# An antibody Fv against a Corynebacterium CAT RNA binding domain-containing protein

Target, possibly a single domain of the protein: MKIVRVLNNNVVLATRDDGGEVVLTGWGLGFGKKAGQPVDKSKVKQVFVPEHGRNVDNMGSLLASLDLDYVDLATNLVDGVAGALIPHPESATVIALADHIQMSIKGRA

Starting Fv, with VH and VL each numbered sequentially: VH: QVQLQQSGPELVKPGASVKISCKASGYTFTKYSMSWVKQRPGEGPEWIGRIIIEKGTTSSTGKFKDKATLTADKSSNTAYIHLSSLTSEDSAVYFCAREKIYYGMDYWGQGTTLTVSS VL: DIQMTQSPASLSASVGEAVTITCRLSENVYFFLAWYQQKQGKSPQLLVYRASSLAEGVPSRFSGSGSGTQFSLKINSLQPEDFGTYYCQHSWDGPSTFGGGTKLEIK

Structure prediction before any mutation:
């Protein structure tokens, strides 16, 4: 995997060996990195796949606007519910929930 | 309904080449990858490689890099595997399988038996 | 390359029993692991993708679990049609590879 674009210190857009694009999150994953460099796989916490023809750049921008703690919380909440009712949830569902959690907490401050 | 129809059995001599086809129907061909899998008698499946139909880009294991070439024709919804310099070790059933990255190979062709004998 | 160890290599069980098959990997593949069933002379069929999601039409007696480096496929209340060979496959990064397989025989 190689970095296509560093979106922030914790979020990168990457390309797989087959040419597929993904968004990767992890603490420090993008720090000191540039396009064309290999991804440090030891820092990858989550992988977000663009689904149903969705724009990978838009998904990356949304993830880069979120605190990774809220992304982690949303992932855990959806995995708990999805395990009971629905297959592993789409990336858009996790991102939307993380955004709602973050807006609710920060909007109350 | 999704179908992957492969070309018929092939009997060839060592040193020859063969091209196996996989015609897709029932879905948007360019929205998926196509993977190819080799299976010799009594053995488990062995992943050869995949082609991203939309981009035409491929990836494969190093073992098959110089053996197998993956192509696709978008106008006919057909994927191909070209096997070159055939030996008896290439005798196997070859499957095509539709793949969306991270969703597994959800639909498989019926398989094409390749026999390489003198 | 990611090393995959599937266990057991074979097992026998009676109709109505439950069995569990495991797949261990040398590297973290997150949840990008799939399970396949293959009947002799047939193409493999997808059972589970993304560790725990059942493929369309797969009976609810099948379930997948795990993440990272260890995954399991459980079959509750075995049926006669469940005999065959089961394979795990990862699809995280690099070549997609299959496990060595588990042959399930019904007593």

Every structure and binding outcome here is a computed prediction, with no experimental measurement behind it.

## The VL loops and their VH neighbours

Q: If we swap in VH K55R, VH Y102N and VL Y30L, does the binder hold the target any differently?

A: Not really; predicted binding is about the same, and the starting design remains the current lead. In a shifted pose, VH Arg55 trades a hydrogen bond to the target's Gly19 backbone for a salt bridge with Glu21. VH Asn102 bonds to the target's Val47 backbone instead of packing on Arg16, Val22 and Val49. VL Leu30 loses a hydrogen bond to target Val44 but packs against it and Lys41. Gains and losses may cancel.

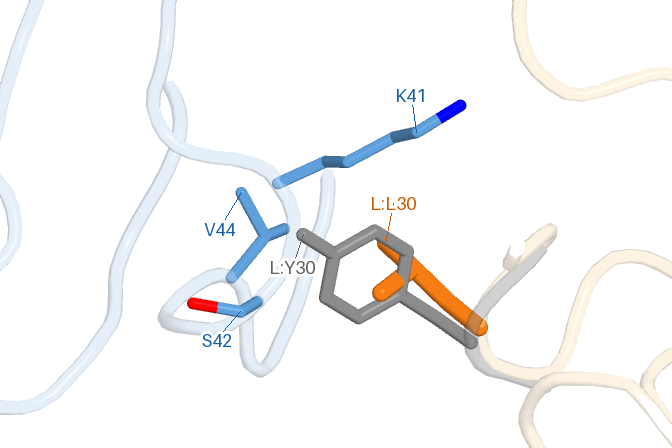
VL Y30L near target Lys41, Ser42 and Val44, with the old binder laid onto the new pose; close-ups show old side chains gray, new ones orange and target residues blue. Only one of the repeated predictions is pictured each time, with dashes for its possible hydrogen bonds; a bond that most other predictions lack is treated as absent in the text.

Q: Would a candidate with VL F32M, Y49F and D93L be preferred over the current lead?

A: No, the lead is predicted to bind far better. The candidate has no reliable pose, so only the old contacts offer clues. VL Phe32 rests on target Val47, and VL Asp93 touches Met1 and pairs with Lys41, a salt bridge leucine cannot make. VL Tyr49, in the framework, has no steady contact.

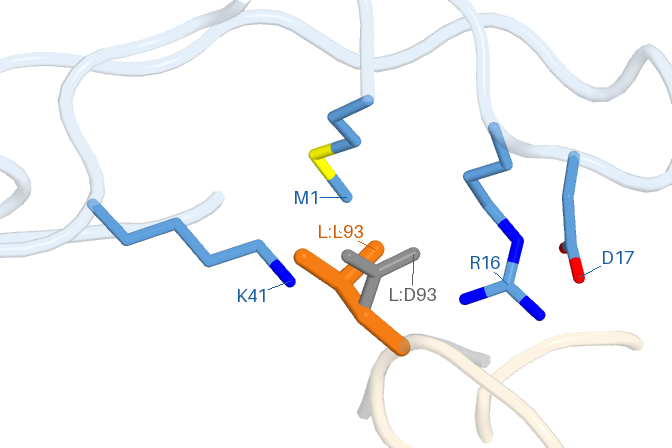
VL D93L laid onto the earlier pose, near target Met1, Arg16, Asp17 and Lys41.

Q: Do VH I101Y, VL R50Y and VL D93F make the binder stick better?

A: No, modelled binding is much worse, with no dependable pose. Aromatic rings replace VH Ile101, which packs on target Arg16, and the VL charges that pair with target Glu51 and Lys41. Removing both salt bridges is a plausible cause.

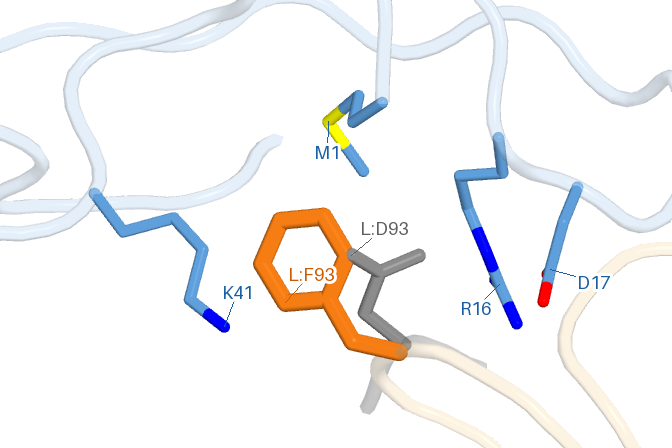
VL D93F near target Met1, Arg16, Asp17 and Lys41.

## The VH loops

Q: Could VH I52N and T57S give a tighter hold?

A: Yes, the predicted hold is tighter, and this candidate becomes the current lead. In CDR-H2, Ile52 packs against target Asp18, whereas Asn52 hydrogen-bonds to its backbone. Ser57 keeps threonine's bond to the same backbone. VH Ile101 gains contact with target Gly20, while VL Tyr30 loses its bond to Val44. Small polar side chains may suit this acidic loop, though neither substitution is tested alone.

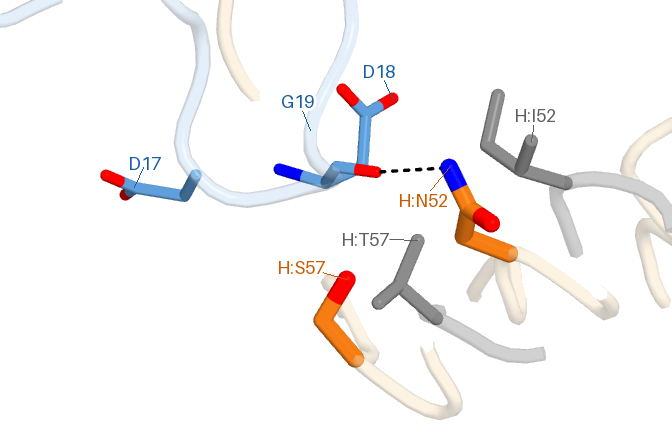
VH I52N and T57S beside target Asp17, Asp18 and Gly19.

Q: Do VH Y32R and K100F give the target a stronger partner?

A: No, a far weaker one is predicted. Neither position has steady target contact before or after, yet the pose shifts. VH Arg50 moves its salt bridge from target Asp18 to Asp17, VH Lys55 releases Gly19, and VL Asp93 approaches the like-charged Asp17. The effect is probably indirect, perhaps through loop shape.

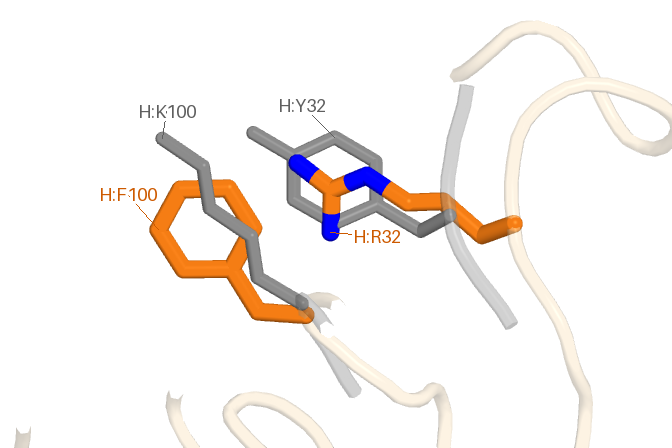
VH Y32R and K100F, with no target residue close enough to draw.

## Aromatic and charged positions on both chains

Q: Do VL F32R, S52A and S53A improve affinity?

A: No, predicted affinity drops sharply, and no trustworthy pose emerges. The two serines only graze target Pro87 and His88, but VL Phe32 covers Val47 and Val49. Losing that ring from a nonpolar patch is the likelier explanation.

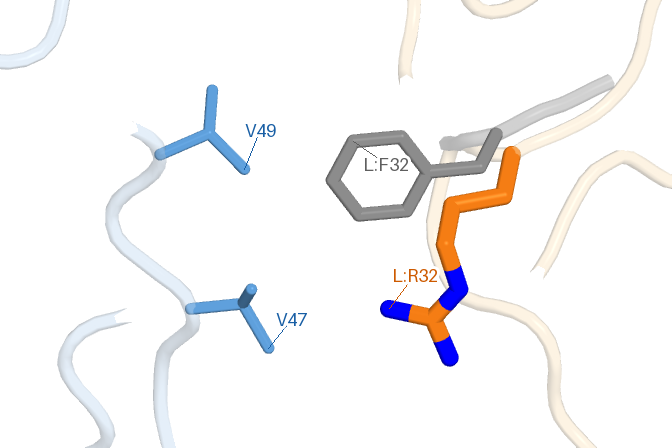
VL F32R laid onto the earlier pose, near target Val47 and Val49.

Q: Does the hold change with VH R50L, VH Y103N and VL F31W?

A: Yes, it loosens in the prediction. VH Leu50 still packs on target Asp18 but forfeits the salt bridge, a loss that may outweigh relief from the nearby positive Arg16. VH Asn103 gives up a faint contact with target Glu51, while VL Trp31 rests on His88 as phenylalanine does.

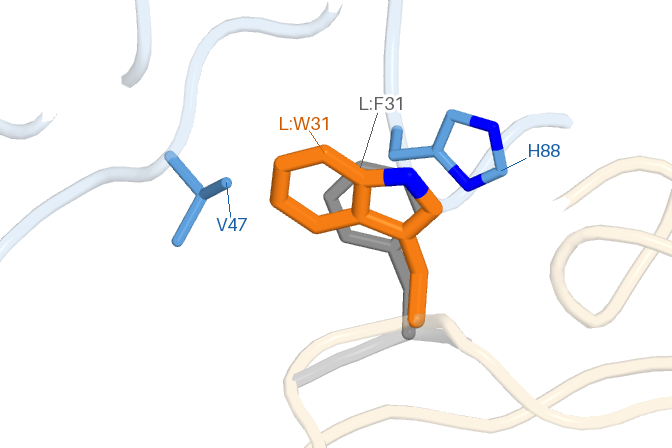
VL F31W near target Val47 and His88.

Q: Would VH N52R, VL W92D and VL D93Y be preferred over the current lead?

A: No, the lead is expected to bind much better. No credible pose is found. In the lead, VH Asn52 bonds to target Asp18, and VL Trp92 packs on Met1 and Val47 while its backbone bonds to Arg16. Aspartate cannot supply that broad nonpolar surface, and VL Tyr93 lacks the charge to pair with target Lys41. Any of these could contribute.

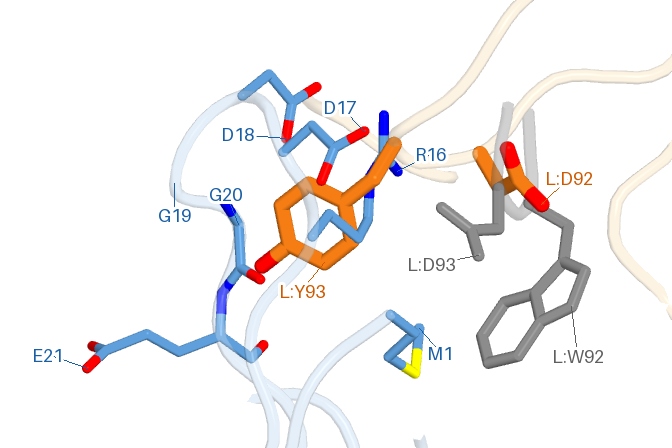
VL W92D and D93Y laid onto the earlier pose, near target Met1 and the stretch from Arg16 to Glu21.

Q: Do VH K100S, VH Y102I and VL F31Y make the binder stick better?

A: No, predicted binding stays roughly level, and the lead is kept. VH Ile102 packs on target Val49 and Glu51 rather than Arg16 and Val49. VL Tyr31 stays on target His88, and its hydroxyl offers a donor for a new bond to the Val47 backbone. VH position 100 still makes no steady contact. The salt bridge to target Lys41 disappears while one forms with Asp17, perhaps balancing out.

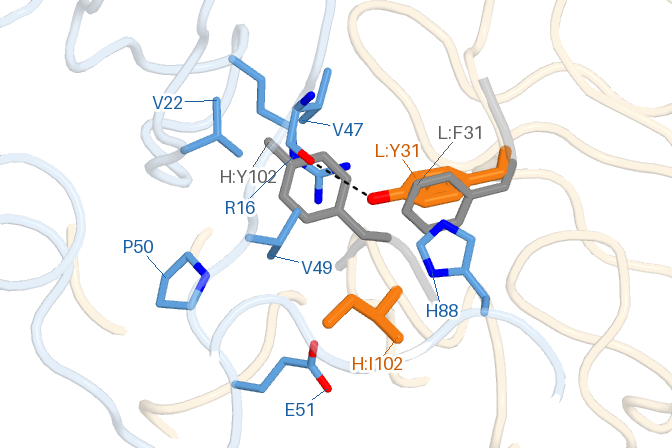
VH Y102I and VL F31Y near target Arg16, Val22, Val47, Val49, Glu51 and His88.

## CDR-H2 and its surroundings

Q: Could VH R50E and K55L tighten the hold?

A: No, the modelled hold is looser. The binder leaves its contacts with target Asp18 and Gly19 for a different pose, where VH Glu50 bonds to target Asn58 and VH Leu55 packs on Arg5, Leu7 and Asp57. As with R50L, the positive charge facing the acidic loop is gone, and glutamate may also be repelled there.

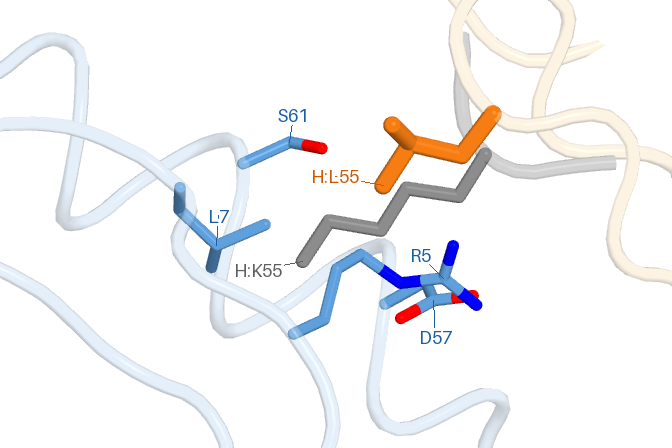
VH K55L near target Arg5, Leu7, Asp57 and Ser61, with the old binder laid onto the new pose.

Q: Do VH N52Y, VL F31T and VL D93Y make a stronger partner?

A: No, the prediction is for a much weaker one. VH Tyr52 only brushes target Asp18, losing the hydrogen bond, and VH Lys55 releases Gly19. The smaller VL Thr31 scarcely reaches target His88. VL Tyr93 packs and hydrogen-bonds with target Lys41, but without a salt bridge. The losses probably add up.

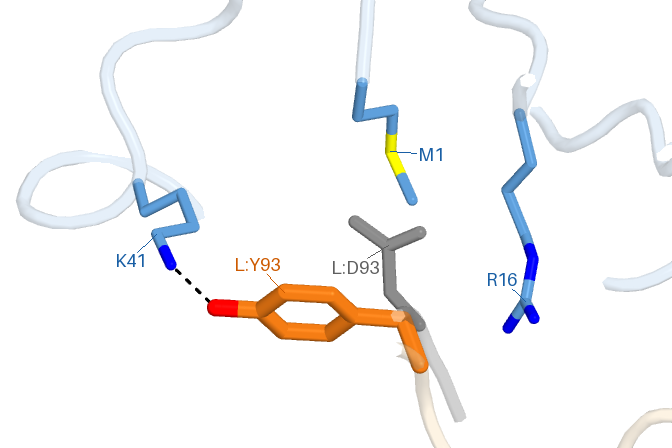
VL D93Y near target Met1, Arg16 and Lys41.

Q: Do VH T30Y, Y32R and G56D improve affinity?

A: Yes, predicted affinity improves, making this the current lead. None of these positions has steady target contact before or after. Elsewhere, VH Tyr102 gains a backbone bond to target Asp18 and packing on Gly20. VH Arg50 escapes the like-charged Arg16 but loses its Asp18 salt bridge, VH Lys55 releases Gly19, and VH Glu99 nears Asp18. The loops may seat differently, but the contacts do not reveal which substitution helps. Y32R also appears in the much weaker K100F candidate, so it does not decide the outcome by itself.

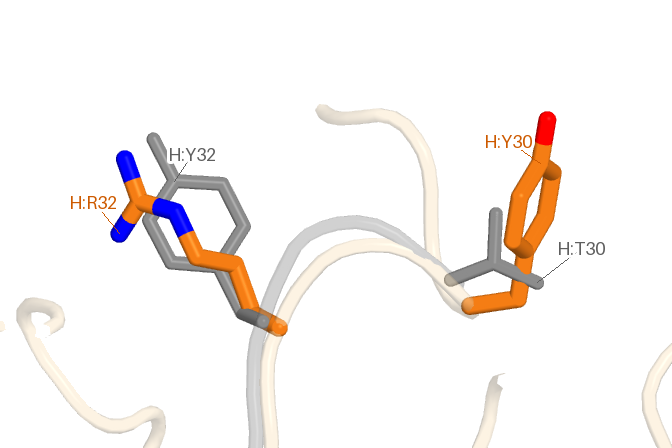
VH T30Y and Y32R, with the old binder laid onto the new pose and no target residue close enough to draw.

## The CDR3 loops and nearby positions

Q: With VH Y102R and VL D93Y, does the binder hold on any differently?

A: Yes, it is predicted to lose much of its hold, and the pose becomes uncertain. In the lead, VH Tyr102 packs on target Arg16, Gly20, Glu21, Val22, Val49 and Pro50, with hydrogen bonds to Arg16, Asp18 and Glu21. Arginine may fit this site poorly and repel Arg16. VL Asp93's charge is also removed again.

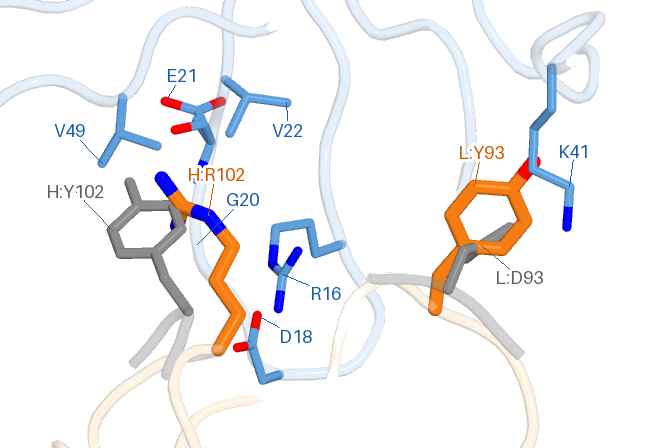
VH Y102R and VL D93Y laid onto the earlier pose, near target Arg16, Asp18, Glu21, Val22, Lys41 and Val49.

Q: Would VH S33D, VH S59T and VL S91I be preferred over the current lead?

A: No, predictions strongly favor the lead. VL Ile91 loses serine's backbone bond to target Arg16, perhaps through crowding, and VH Tyr102 loses its bond to Asp18. VH Asp33 drops a slight contact with target Asp18, possibly through repulsion, while VH position 59 stays marginal.

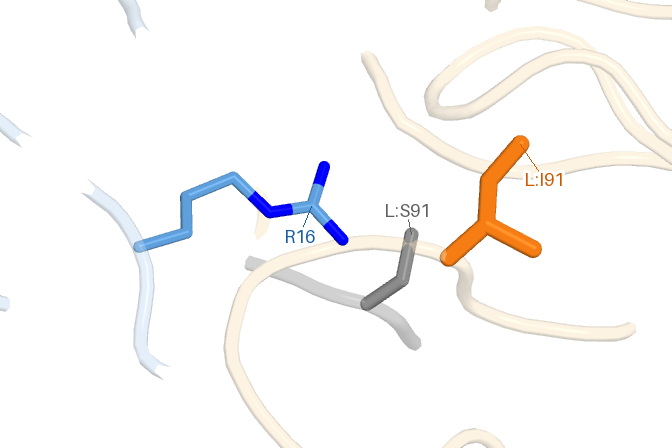
VL S91I beside target Arg16.

Q: Do VH Y102H and VL F32L make the binder stick better?

A: No, computed binding is far worse. VH His102 keeps packing on target Arg16, Val22 and Val49 but loses tyrosine's other contacts, including its hydrogen bonds. VL Leu32 hardly reaches target Val47 and Val49. Both smaller side chains seem to leave this surface poorly covered.

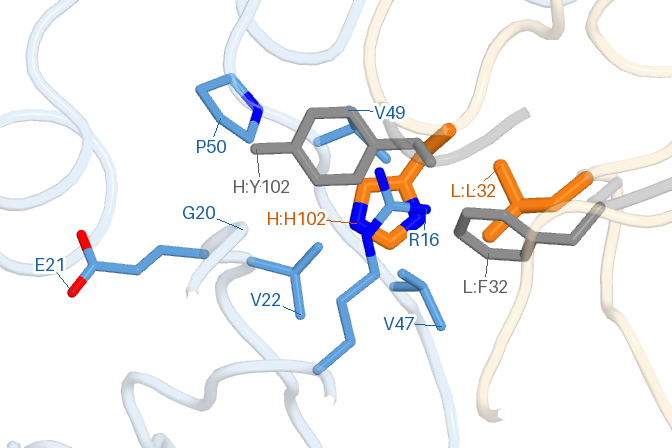
VH Y102H and VL F32L near target Arg16, Gly20, Glu21, Val22, Val47, Val49 and Pro50.

## The whole interface

The best design carries VH T30Y, Y32R, I52N, G56D and T57S. It is predicted to bind far better than the start, with a confidently modelled interface.

Final sequence: VH: QVQLQQSGPELVKPGASVKISCKASGYTFYKRSMSWVKQRPGEGPEWIGRINIEKDSTSSTGKFKDKATLTADKSSNTAYIHLSSLTSEDSAVYFCAREKIYYGMDYWGQGTTLTVSS VL: DIQMTQSPASLSASVGEAVTITCRLSENVYFFLAWYQQKQGKSPQLLVYRASSLAEGVPSRFSGSGSGTQFSLKINSLQPEDFGTYYCQHSWDGPSTFGGGTKLEIK

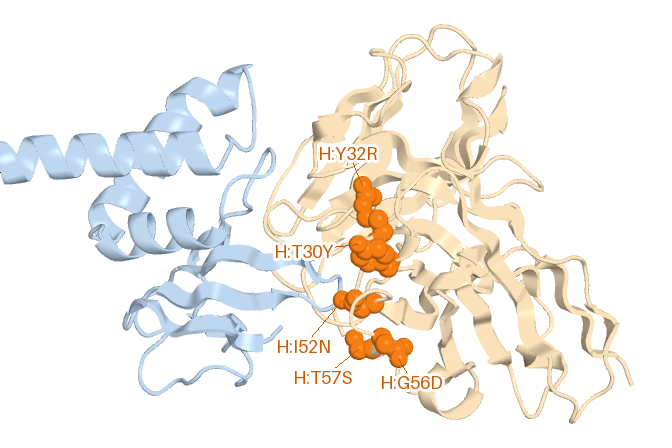
The final complex, with the target pale blue, the binder pale orange and side chains that differ from the start as orange spheres.

Q: What does this target want from a binder?

A: The predictions favor aromatic cover for its nonpolar surface: VL Phe32 on Val47 and Val49, VL Trp92 on Met1 and Val47, a ring at VL 31 against His88, and VH Tyr102 between Arg16 and Val49. Position 102 tolerates asparagine or isoleucine in earlier backgrounds, before its contacts broaden.

They also favor complementary charges: VL Asp93 for target Lys41, VL Arg50 for Glu51, and VH Arg50 for Asp17 or Asp18. Small polar residues appear to suit VH 52 and 57 beside the acidic loop, and VL 91 beside target Arg16.

Because substitutions come in groups, these preferences are inferences. The predictions argue against replacing VL Phe32 or Asp93, removing VH Arg50's charge, adding bulk at VH 52 or VL 91, and assuming that positions without target contact can change freely.